# Designing a minibinder against the RNA helicase DbpA

How can a small protein grip a surface that mixes open strand edges, oily side chains and charges of both signs? Backbone groups need hydrogen-bond partners, nonpolar patches need cover, and charges need water or a counterpart. That is the problem at this site on the ATP-dependent RNA helicase DbpA from a Heimdallarchaeota archaeon.

The target sequence, which may represent a single domain: MENLPNFNYLTEVPDSKTVLNILTKPVRDWIQIHLGKLNQVQLVAIPQIIKKVSTLVMSPTGSGKTLSAFLGIISELLIMENKNELTDNIYCLYISPLRALGNDIHKNLEIPLNNIKEKTGTKIRIAKRTGDTPTSERIKLLRKPPHILITTPESFALM

The starting design, a 64-residue minibinder: MYPIWVILEEDVEIDLGGGEEFEALFIKTVDVKDNNEEKLKEKVKKAVEEHKEEVKEFLEFLKS

Backbone model:
């Protein structure tokens, strides 16, 4: 398959030990307890997130792409926090369809982050903003931005 | 200066005769020098537009 201009295709899957070693211990422990192993999509995607390489991941629904992104981001934010470099700023803007904001975000971000918070006491904050978000909540988000902001294309366009 | 991950999740349909449903996750970083809110908004909007165009180009490539 020929590469498009501006795209490089990854043809090799990194081994699990290599990927786990670039993650912080709280995130590695979470993976071992809750997943056991990383799947192929996660093994490929997590290093790209950490390296901040512009990346397109396409795979069937439910393949673990979203969890990959958030595990990588949480790991990096924990590193920043441990260095006293995590400030009250947005570090991740996640734009997803409205249908995904409930269950998918709960499973792939809220639960893992809460599990990690119980073990670490991290102050990483997430928030969701949609067209349904009350004005009073939008004002609170401006005063103290979350580190991870979840929104929709429609809500982002109105920002 | 710090990078911001800008991630766009989209449902995509690949027309292989079965209407298979895929998801695309596009990940970009935007470098922000400081808390200049107008510059941040401009960079994020540009990244989202580039992401959408890149997904469209890739999907057309897969169809060819």
């Amino acid at each position: 398959m020929e590469n498009l201009p501006n795209f490089n295709y990854l043809t090799e899957v990194p081994d699990s030990k290599t990927v786990l070693n670039i993650l912080t211990k709280p995130v590695r422990d979470w993976i071992q307890i809750h997943l056991g192993k990383l799947n192929q999509v996660q093994l490929v995607a997590i290093p790209q997130i950490i390296k901040k390489v512009s990346t397109l991941v396409m795979s069937p629904t439910g393949s673990g792409k979203t969890l990959s992104a958030f595990l990588g981001i949480i790991s990096e934010l924990l590193i920043m926090e441990n260095k006293n470099e995590l400030t009250d700023n947005i570090y991740c803007l996640y734009i997803s369809p409205l249908r995904a904001l409930g269950n998918d975000i709960h499973k792939n971000l809220e639960i893992p982050l809460n599990n990690i918070k119980e073990k670490t006491g991290t102050k990483i904050r997430i928030a969701k903003r949609t067209g349904d978000t009350p004005t009073s909540e939008r004002i609170k988000l401006l005063r103290k931005p979350p580190h991870i902001l979840i929104t929709t294309p429609e809500s982002f366009a109105l920002m | 200066m710090y990078p911001i991950w800008v991630i766009l999740e989209e449902d995509v349909e690949i027309d292989l005769g079965g209407g298979e449903e895929f998801e695309a996750l596009f990940i970009k970083t935007v470098d922000v020098k400081d808390n200049n809110e107008e510059k941040l908004k401009e960079k994020v909007k540009k990244a989202v537009e580039e992401h959408k165009e890149e997904v469209k180009e890739f999907l057309e490539f897969l169809k060819s």

All structures and binding effects here come from computer modelling, not measurement. The binder's first strand pairs with the target's Y91, L93 and I95, its second strand pairs with T55, V57 and S59, and its helix lies across neighbouring side chains. Each candidate is made by changing the best binder so far, the incumbent, and is compared with it.

## K45R/F58Y

Is K45R/F58Y predicted to bind more strongly than the starting design, or more weakly?

Neither; it comes out about equal, and the starting design stays. Both changes lie on the binder's helix. K45 rests against the target's F156, which arginine only grazes. At position 58, tyrosine keeps phenylalanine's contacts with the target's Y9 and M58 and trades L56 for F7, suggesting that either ring suits this nonpolar patch.

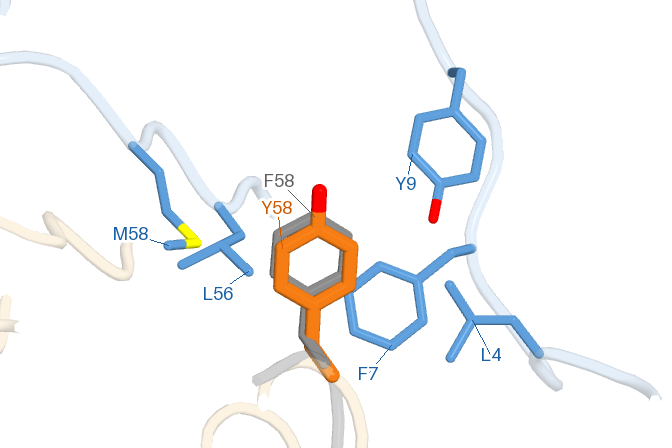
F58Y, with the old side chain in gray, the new one in orange, and target residues L4, F7, Y9, L56 and M58 in blue. The close-ups each come from a single predicted structure, whose polar contacts are dashed; the description keeps to bonds found in a majority of the models.

## W5P/F22L/L25E

Is it fair to say that W5P/F22L/L25E outperforms the incumbent?

No; it is predicted to underperform and is dropped. In the incumbent, first-strand W5 nestles among the target's I49, K52, I73, E76 and C92 and forms backbone hydrogen bonds with Y91 and L93. On the second strand, F22 meets the target's S59 and P60, and L25 its K65 and Y94. The candidate has no reliable placement. Proline lacks both tryptophan's ring and a backbone NH for strand pairing, a plausible cause, though the other changes may contribute.

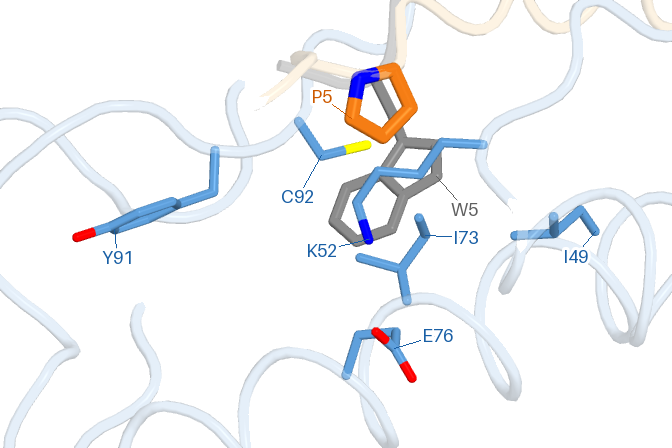
W5P among target residues I49, K52, I73, E76, Y91 and C92.

## E23R/K45L

Would E23R/K45L be a gain or a loss for binding?

Neither one in the prediction, so the incumbent stays. Second-strand E23 forms salt bridges with the target's K65 and R99 but sits near its negative D104. Arginine bridges to D104 instead and keeps the backbone pairing with the target's S59, so it may simply exchange one attraction for another. On the helix, leucine covers the target's F156 as lysine does.

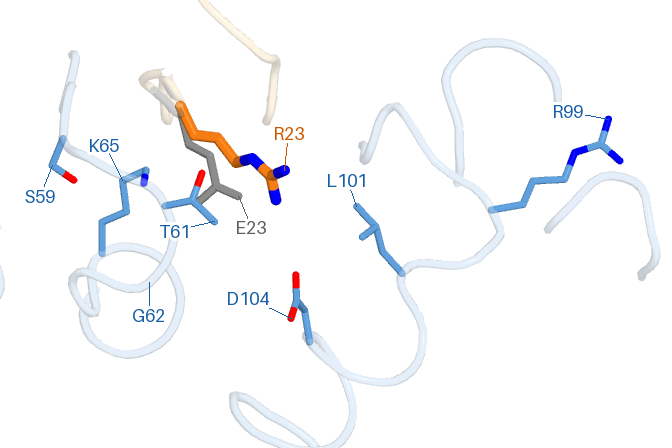
E23R near target residues S59, K65, R99 and D104.

## W5P/L25E

Does W5P/L25E reduce binding?

Yes, it lowers predicted binding and is discarded. Again no dependable pose emerges. With the binder's F22 intact, this pair is enough to do harm. Proline probably disrupts pairing with the target's Y91 and L93, while glutamate puts a charge where leucine lies against the target's K65 and Y94. Their shares cannot be separated.

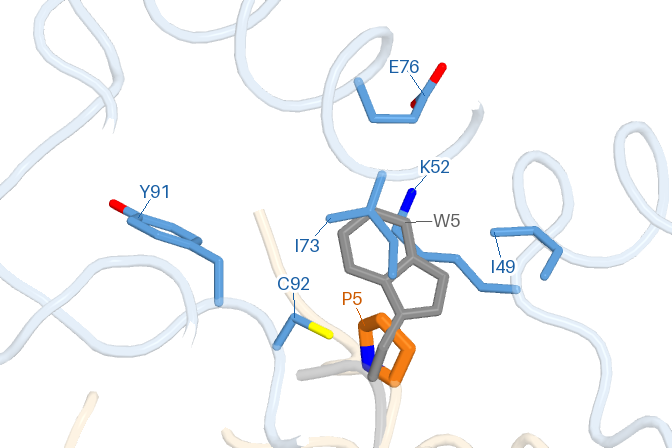
W5P and the surrounding target residues, including I49, I73 and Y91.

## I7L/F58Y

What is the verdict on I7L/F58Y?

Neutral for predicted binding, and neither change is kept. On the first strand, leucine preserves I7's backbone bonds to the target's L93 and I95 and its contact with Y94, while also reaching F70, I73 and C92. On the helix, tyrosine loses touch with the target's L56. A longer list of contacts need not mean a better design.

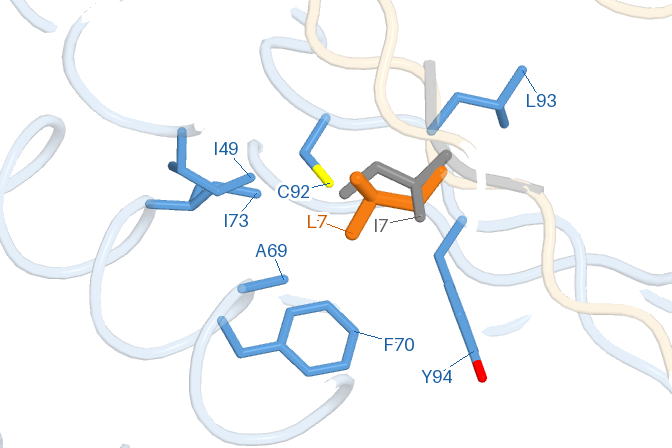
I7L beside target residues F70, I73, C92, L93 and Y94.

## Y2E/F26L/L59T

Which better describes Y2E/F26L/L59T, a stronger binder than the incumbent or a weaker one?

Neither; its modelled binding is equivalent, and the incumbent remains. The binder's loop residue Y2 lies against the target's N89 and Y91, whereas glutamate merely brushes K52 and M80. Second-strand F26L loosens contact with the target's L56, and helix position 59 hardly reaches the target's M58 with either residue. The two lost rings appear dispensable in this combination.

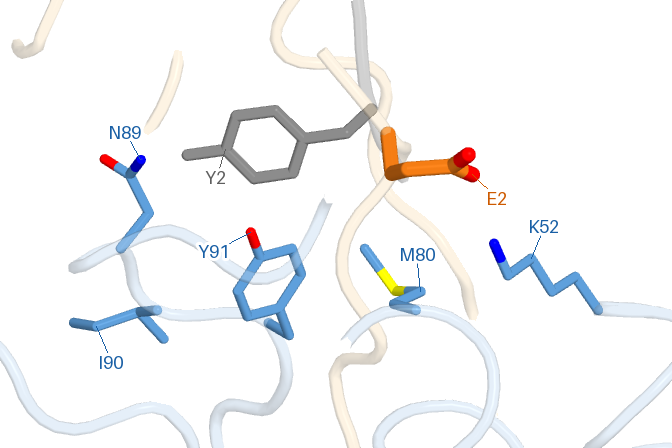
Y2E with target residues K52, M80, N89, I90 and Y91.

## D11P/F61W

Does D11P/F61W outperform the incumbent?

It does in predicted binding, and it becomes the new incumbent. On the helix, F61 touches the target's L4; the larger tryptophan also covers M1 and E2 and hydrogen-bonds to the E2 backbone, which a phenylalanine side chain cannot do. On the first strand, proline gives up D11's salt bridge to the target's R99. Tryptophan's reach is an appealing explanation, but neither change is tested alone.

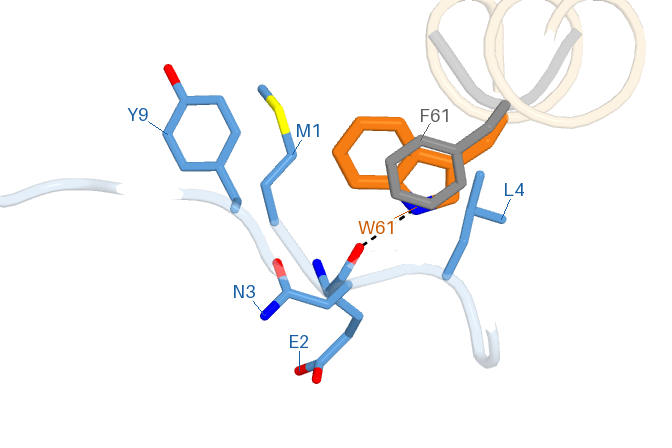
F61W beside target residues M1, E2, N3, L4 and Y9.

## L25F/V44L

Would L25F/V44L bring a gain or a loss?

Neither is predicted, and the pair is set aside. Phenylalanine keeps L25's backbone bond to the target's V57 and its packing against K65 and Y94, and adds T66. On the helix, V44L retains the target's F156 but loses L93. Binder position 25 seems to have room for a larger nonpolar group, with no evident reward.

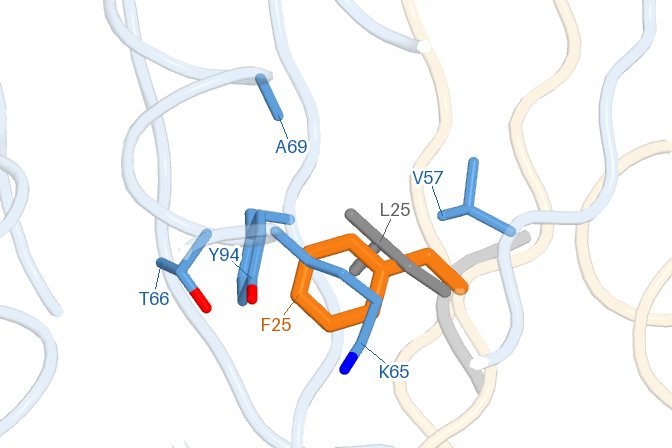
L25F among target residues V57, K65, T66, A69 and Y94.

## I4E/K28E

Does I4E/K28E weaken binding?

Yes, predicted binding falls sharply, and the candidate is dropped. First-strand I4 leans on the target's Y91, while second-strand K28 scarcely reaches its S54. No trustworthy pose shows where the glutamates go. Losing nonpolar cover for the target's Y91 could matter, as could the added negative charge or an effect on the binder's own fold.

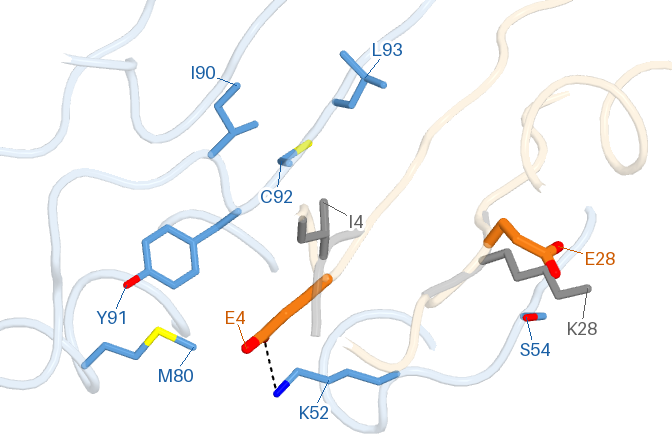
I4E/K28E with target residues including K52, S54 and Y91.

## I7K/L25G

What is the verdict on I7K/L25G?

Detrimental to predicted binding, so the incumbent stands. The binder's I7 and L25 each pair with a target strand, and both press against the target's Y94. The candidate cannot be placed with confidence. Lysine presumably brings charge into an oily spot, while glycine removes a side chain and makes a strand more flexible.

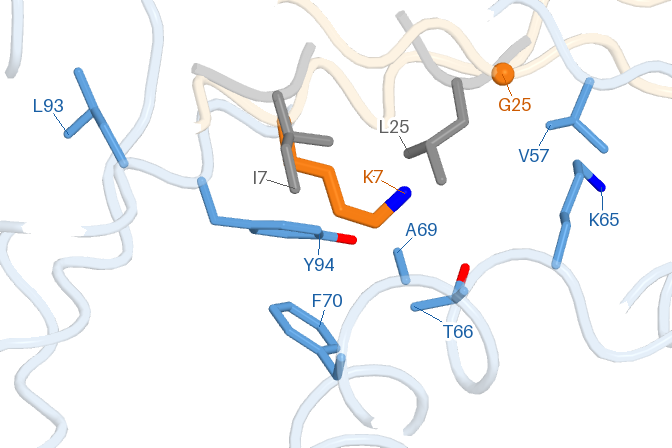
I7K/L25G near target residues V57, K65, L93 and Y94.

## N35K

Does N35K make a stronger binder or a weaker one?

A stronger one by prediction, and the change is carried forward. This loop asparagine hydrogen-bonds to the target's N89 in the starting design but has no steady partner in the incumbent. Lysine lies against N89, perhaps because its longer, flexible chain spans the gap more easily. As the only change, it earns the credit.

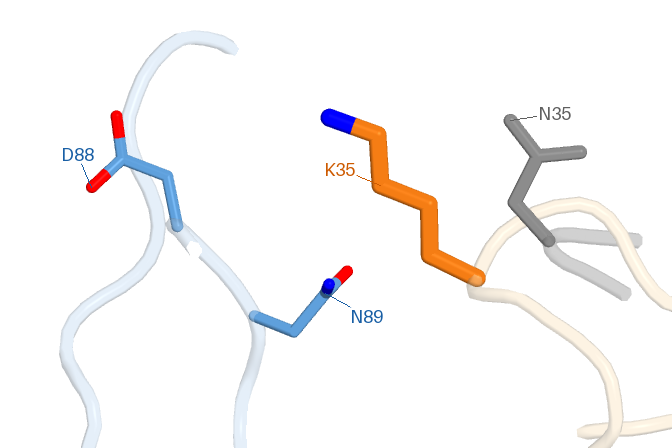
N35K beside target residues D88 and N89.

## L25D/I27M/F58Y

Can L25D/I27M/F58Y be said to outperform the incumbent?

No; its computed binding is weaker, and it is not kept. The pose shifts and the second strand changes partners: position 25 pairs with the target's S59 instead of V57, and position 27 with V57 instead of T55. Aspartate gains a salt bridge to the target's K65 but loses Y94, methionine leaves the target's I49 for K65 and A69, and the helix tyrosine trades the target's L56 for L4. The new salt bridge apparently cannot make up for the rearranged packing.

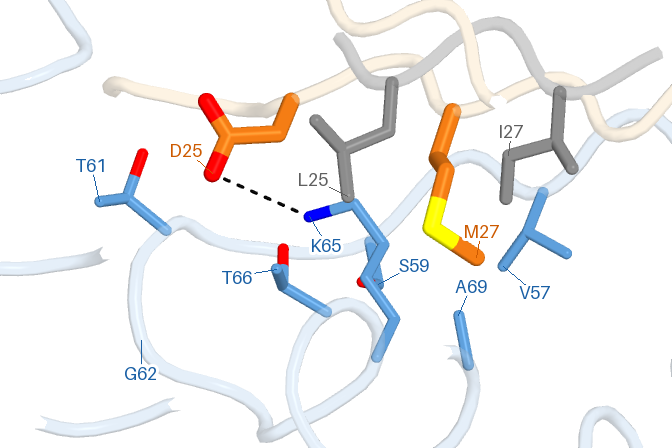
L25D/I27M, with the old binder laid onto the new pose, near target residues V57, S59, K65 and A69.

## I27M/D31V

Would I27M/D31V be a gain or a loss?

A predicted gain, and both second-strand changes enter the incumbent. Methionine, like isoleucine, touches the target's I49 and pairs with its T55. The binder's D31 has no lasting target contact, whereas valine rests against the target's K52. Valine favors strands and can pack along the hydrocarbon part of a lysine, which may help, although this pair alone cannot assign the credit.

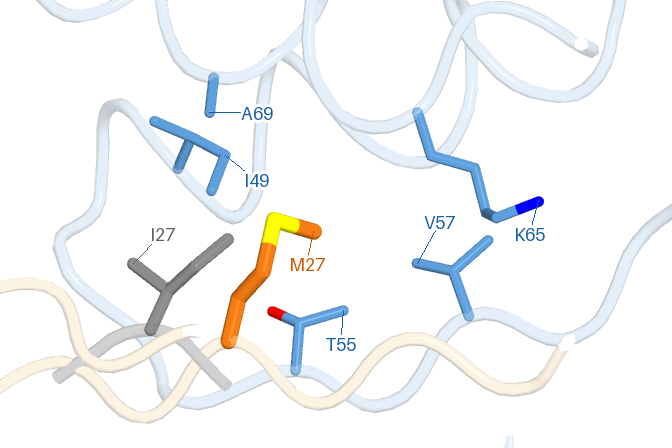
I27M among target residues I49, T55, V57, K65 and A69.

## P11K/F22L/F26M

Does P11K/F22L/F26M reduce binding?

No, predicted binding increases, and all three changes are kept. First-strand P11 sits against the target's P97 and A100, with a backbone hydrogen bond to R99; lysine instead hydrogen-bonds to T66 and forms a salt bridge with D104. On the second strand, F22L keeps the target's S59 and P60 but loses M58, and F26M eases away from its L56. The lysine may offset repulsion between the binder's E9 and the target's D104, but its effect is not isolated.

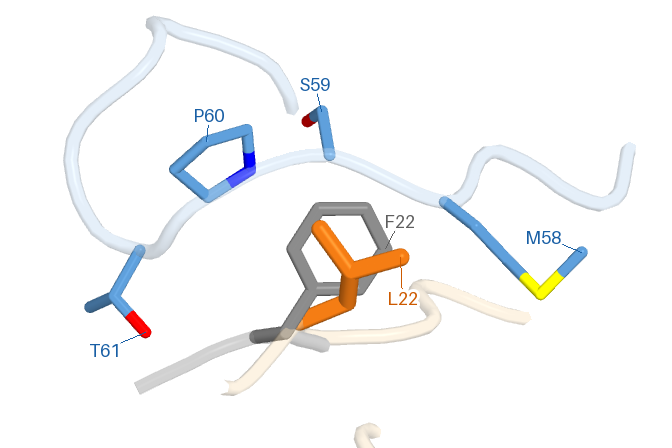
F22L beside target residues M58, S59, P60 and T61.

## L8P/K28E/V48I

What is the verdict on L8P/K28E/V48I?

Strongly detrimental to predicted binding, and the incumbent stays. No credible pose results. The binder's L8 covers the target's I95 from within the paired first strand, where proline would probably distort the backbone. Second-strand K28 only skims the target's S54, and helix residue V48 its I95 and P153. Still, K28E also accompanies the steep fall with I4E, so proline cannot take all the blame with certainty.

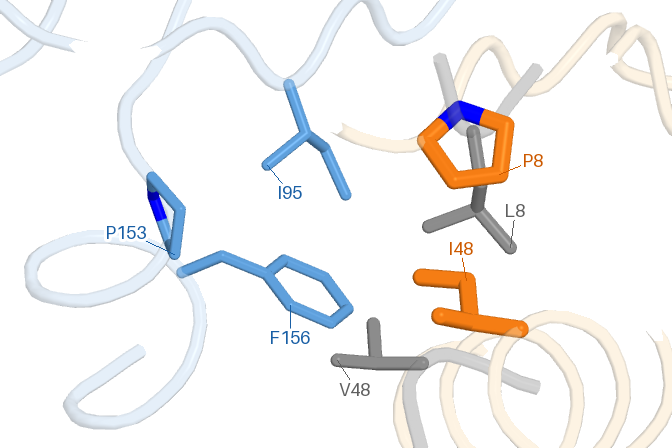
L8P/V48I with target residues I95, P153 and F156.

## M27D/K45A

Is M27D/K45A a stronger binder than the incumbent, or a weaker one?

A far weaker one in the model, and it is discarded. Aspartate keeps the second strand's backbone bond to the target's T55 but loses methionine's contact with I49. On the helix, alanine hardly reaches the target's F156, which lysine covers. A charge beside a nonpolar patch and a bared aromatic ring could both be costly, even with strand pairing preserved.

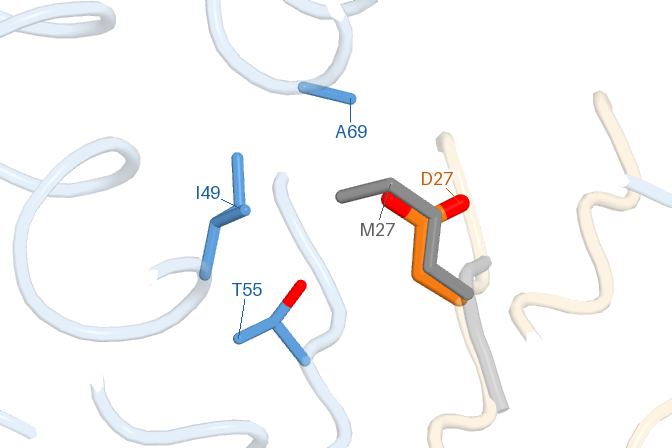
M27D near target residues I49, T55 and A69.

## M27I

Does M27I outperform the incumbent?

No; predicted binding is on par, so methionine stays. Both residues touch the target's I49 and pair with its T55. Because restoring isoleucine makes little difference, the earlier gain from I27M/D31V probably owes more to valine, although the surrounding sequence has since changed.

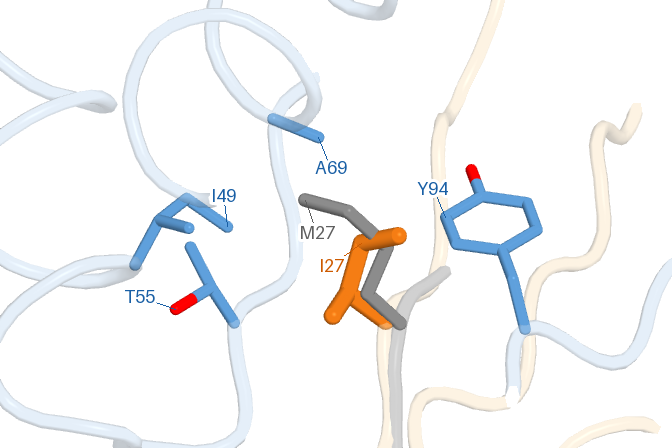
M27I with target residues I49, T55, A69 and Y94.

## Which design comes out best?

The best is the incumbent established by P11K/F22L/F26M. It differs from the start by D11K/F22L/F26M/I27M/D31V/N35K/F61W and is predicted to bind far better, with a confidently modelled interface.

Its sequence: MYPIWVILEEKVEIDLGGGEELEALMMKTVVVKDKNEEKLKEKVKKAVEEHKEEVKEFLEWLKS

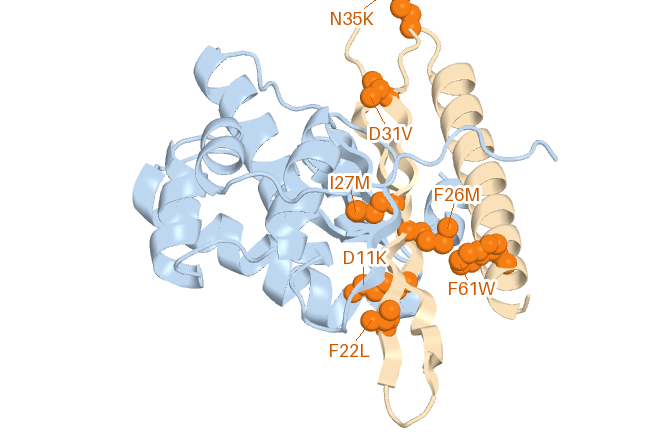
The whole final complex, with the target in pale blue, the binder in pale orange, and side chains that differ from the start as orange spheres.

## What does this target want from a binder?

The predictions favor two strands that pair with the target's backbone and bring nonpolar side chains with them. Binder positions 5, 7 and 9 pair along the target's Y91 to I95, and positions 23, 25 and 27 along T55 to S59. Tryptophan at 5 covers the patch around the target's I49 and I73. Isoleucine or leucine suits position 7, leucine or phenylalanine 25, and isoleucine or methionine 27. On the helix, lysine, arginine and leucine are all tolerated at 45, near the target's F156, as are phenylalanine and tyrosine at 58.

Around this core, the predictions favor lysine at 35 and probably valine at 31. Lysine at 11, facing the target's D104, and tryptophan at 61 belong to improved combinations but are not tested alone. The contacts first seen for the binder's K35 and W61 are not among the steady ones in the final model, so their structural roles remain uncertain.

The predictions disfavor candidates with proline at 5 or 8, charge at 4 or 7, acidic residues at 25 or 27, glycine at 25, glutamate at 28, or alanine at 45. Each warning comes from combined changes, but together they suggest preserving the paired strands and their nonpolar cover while seeking new contacts at the edges.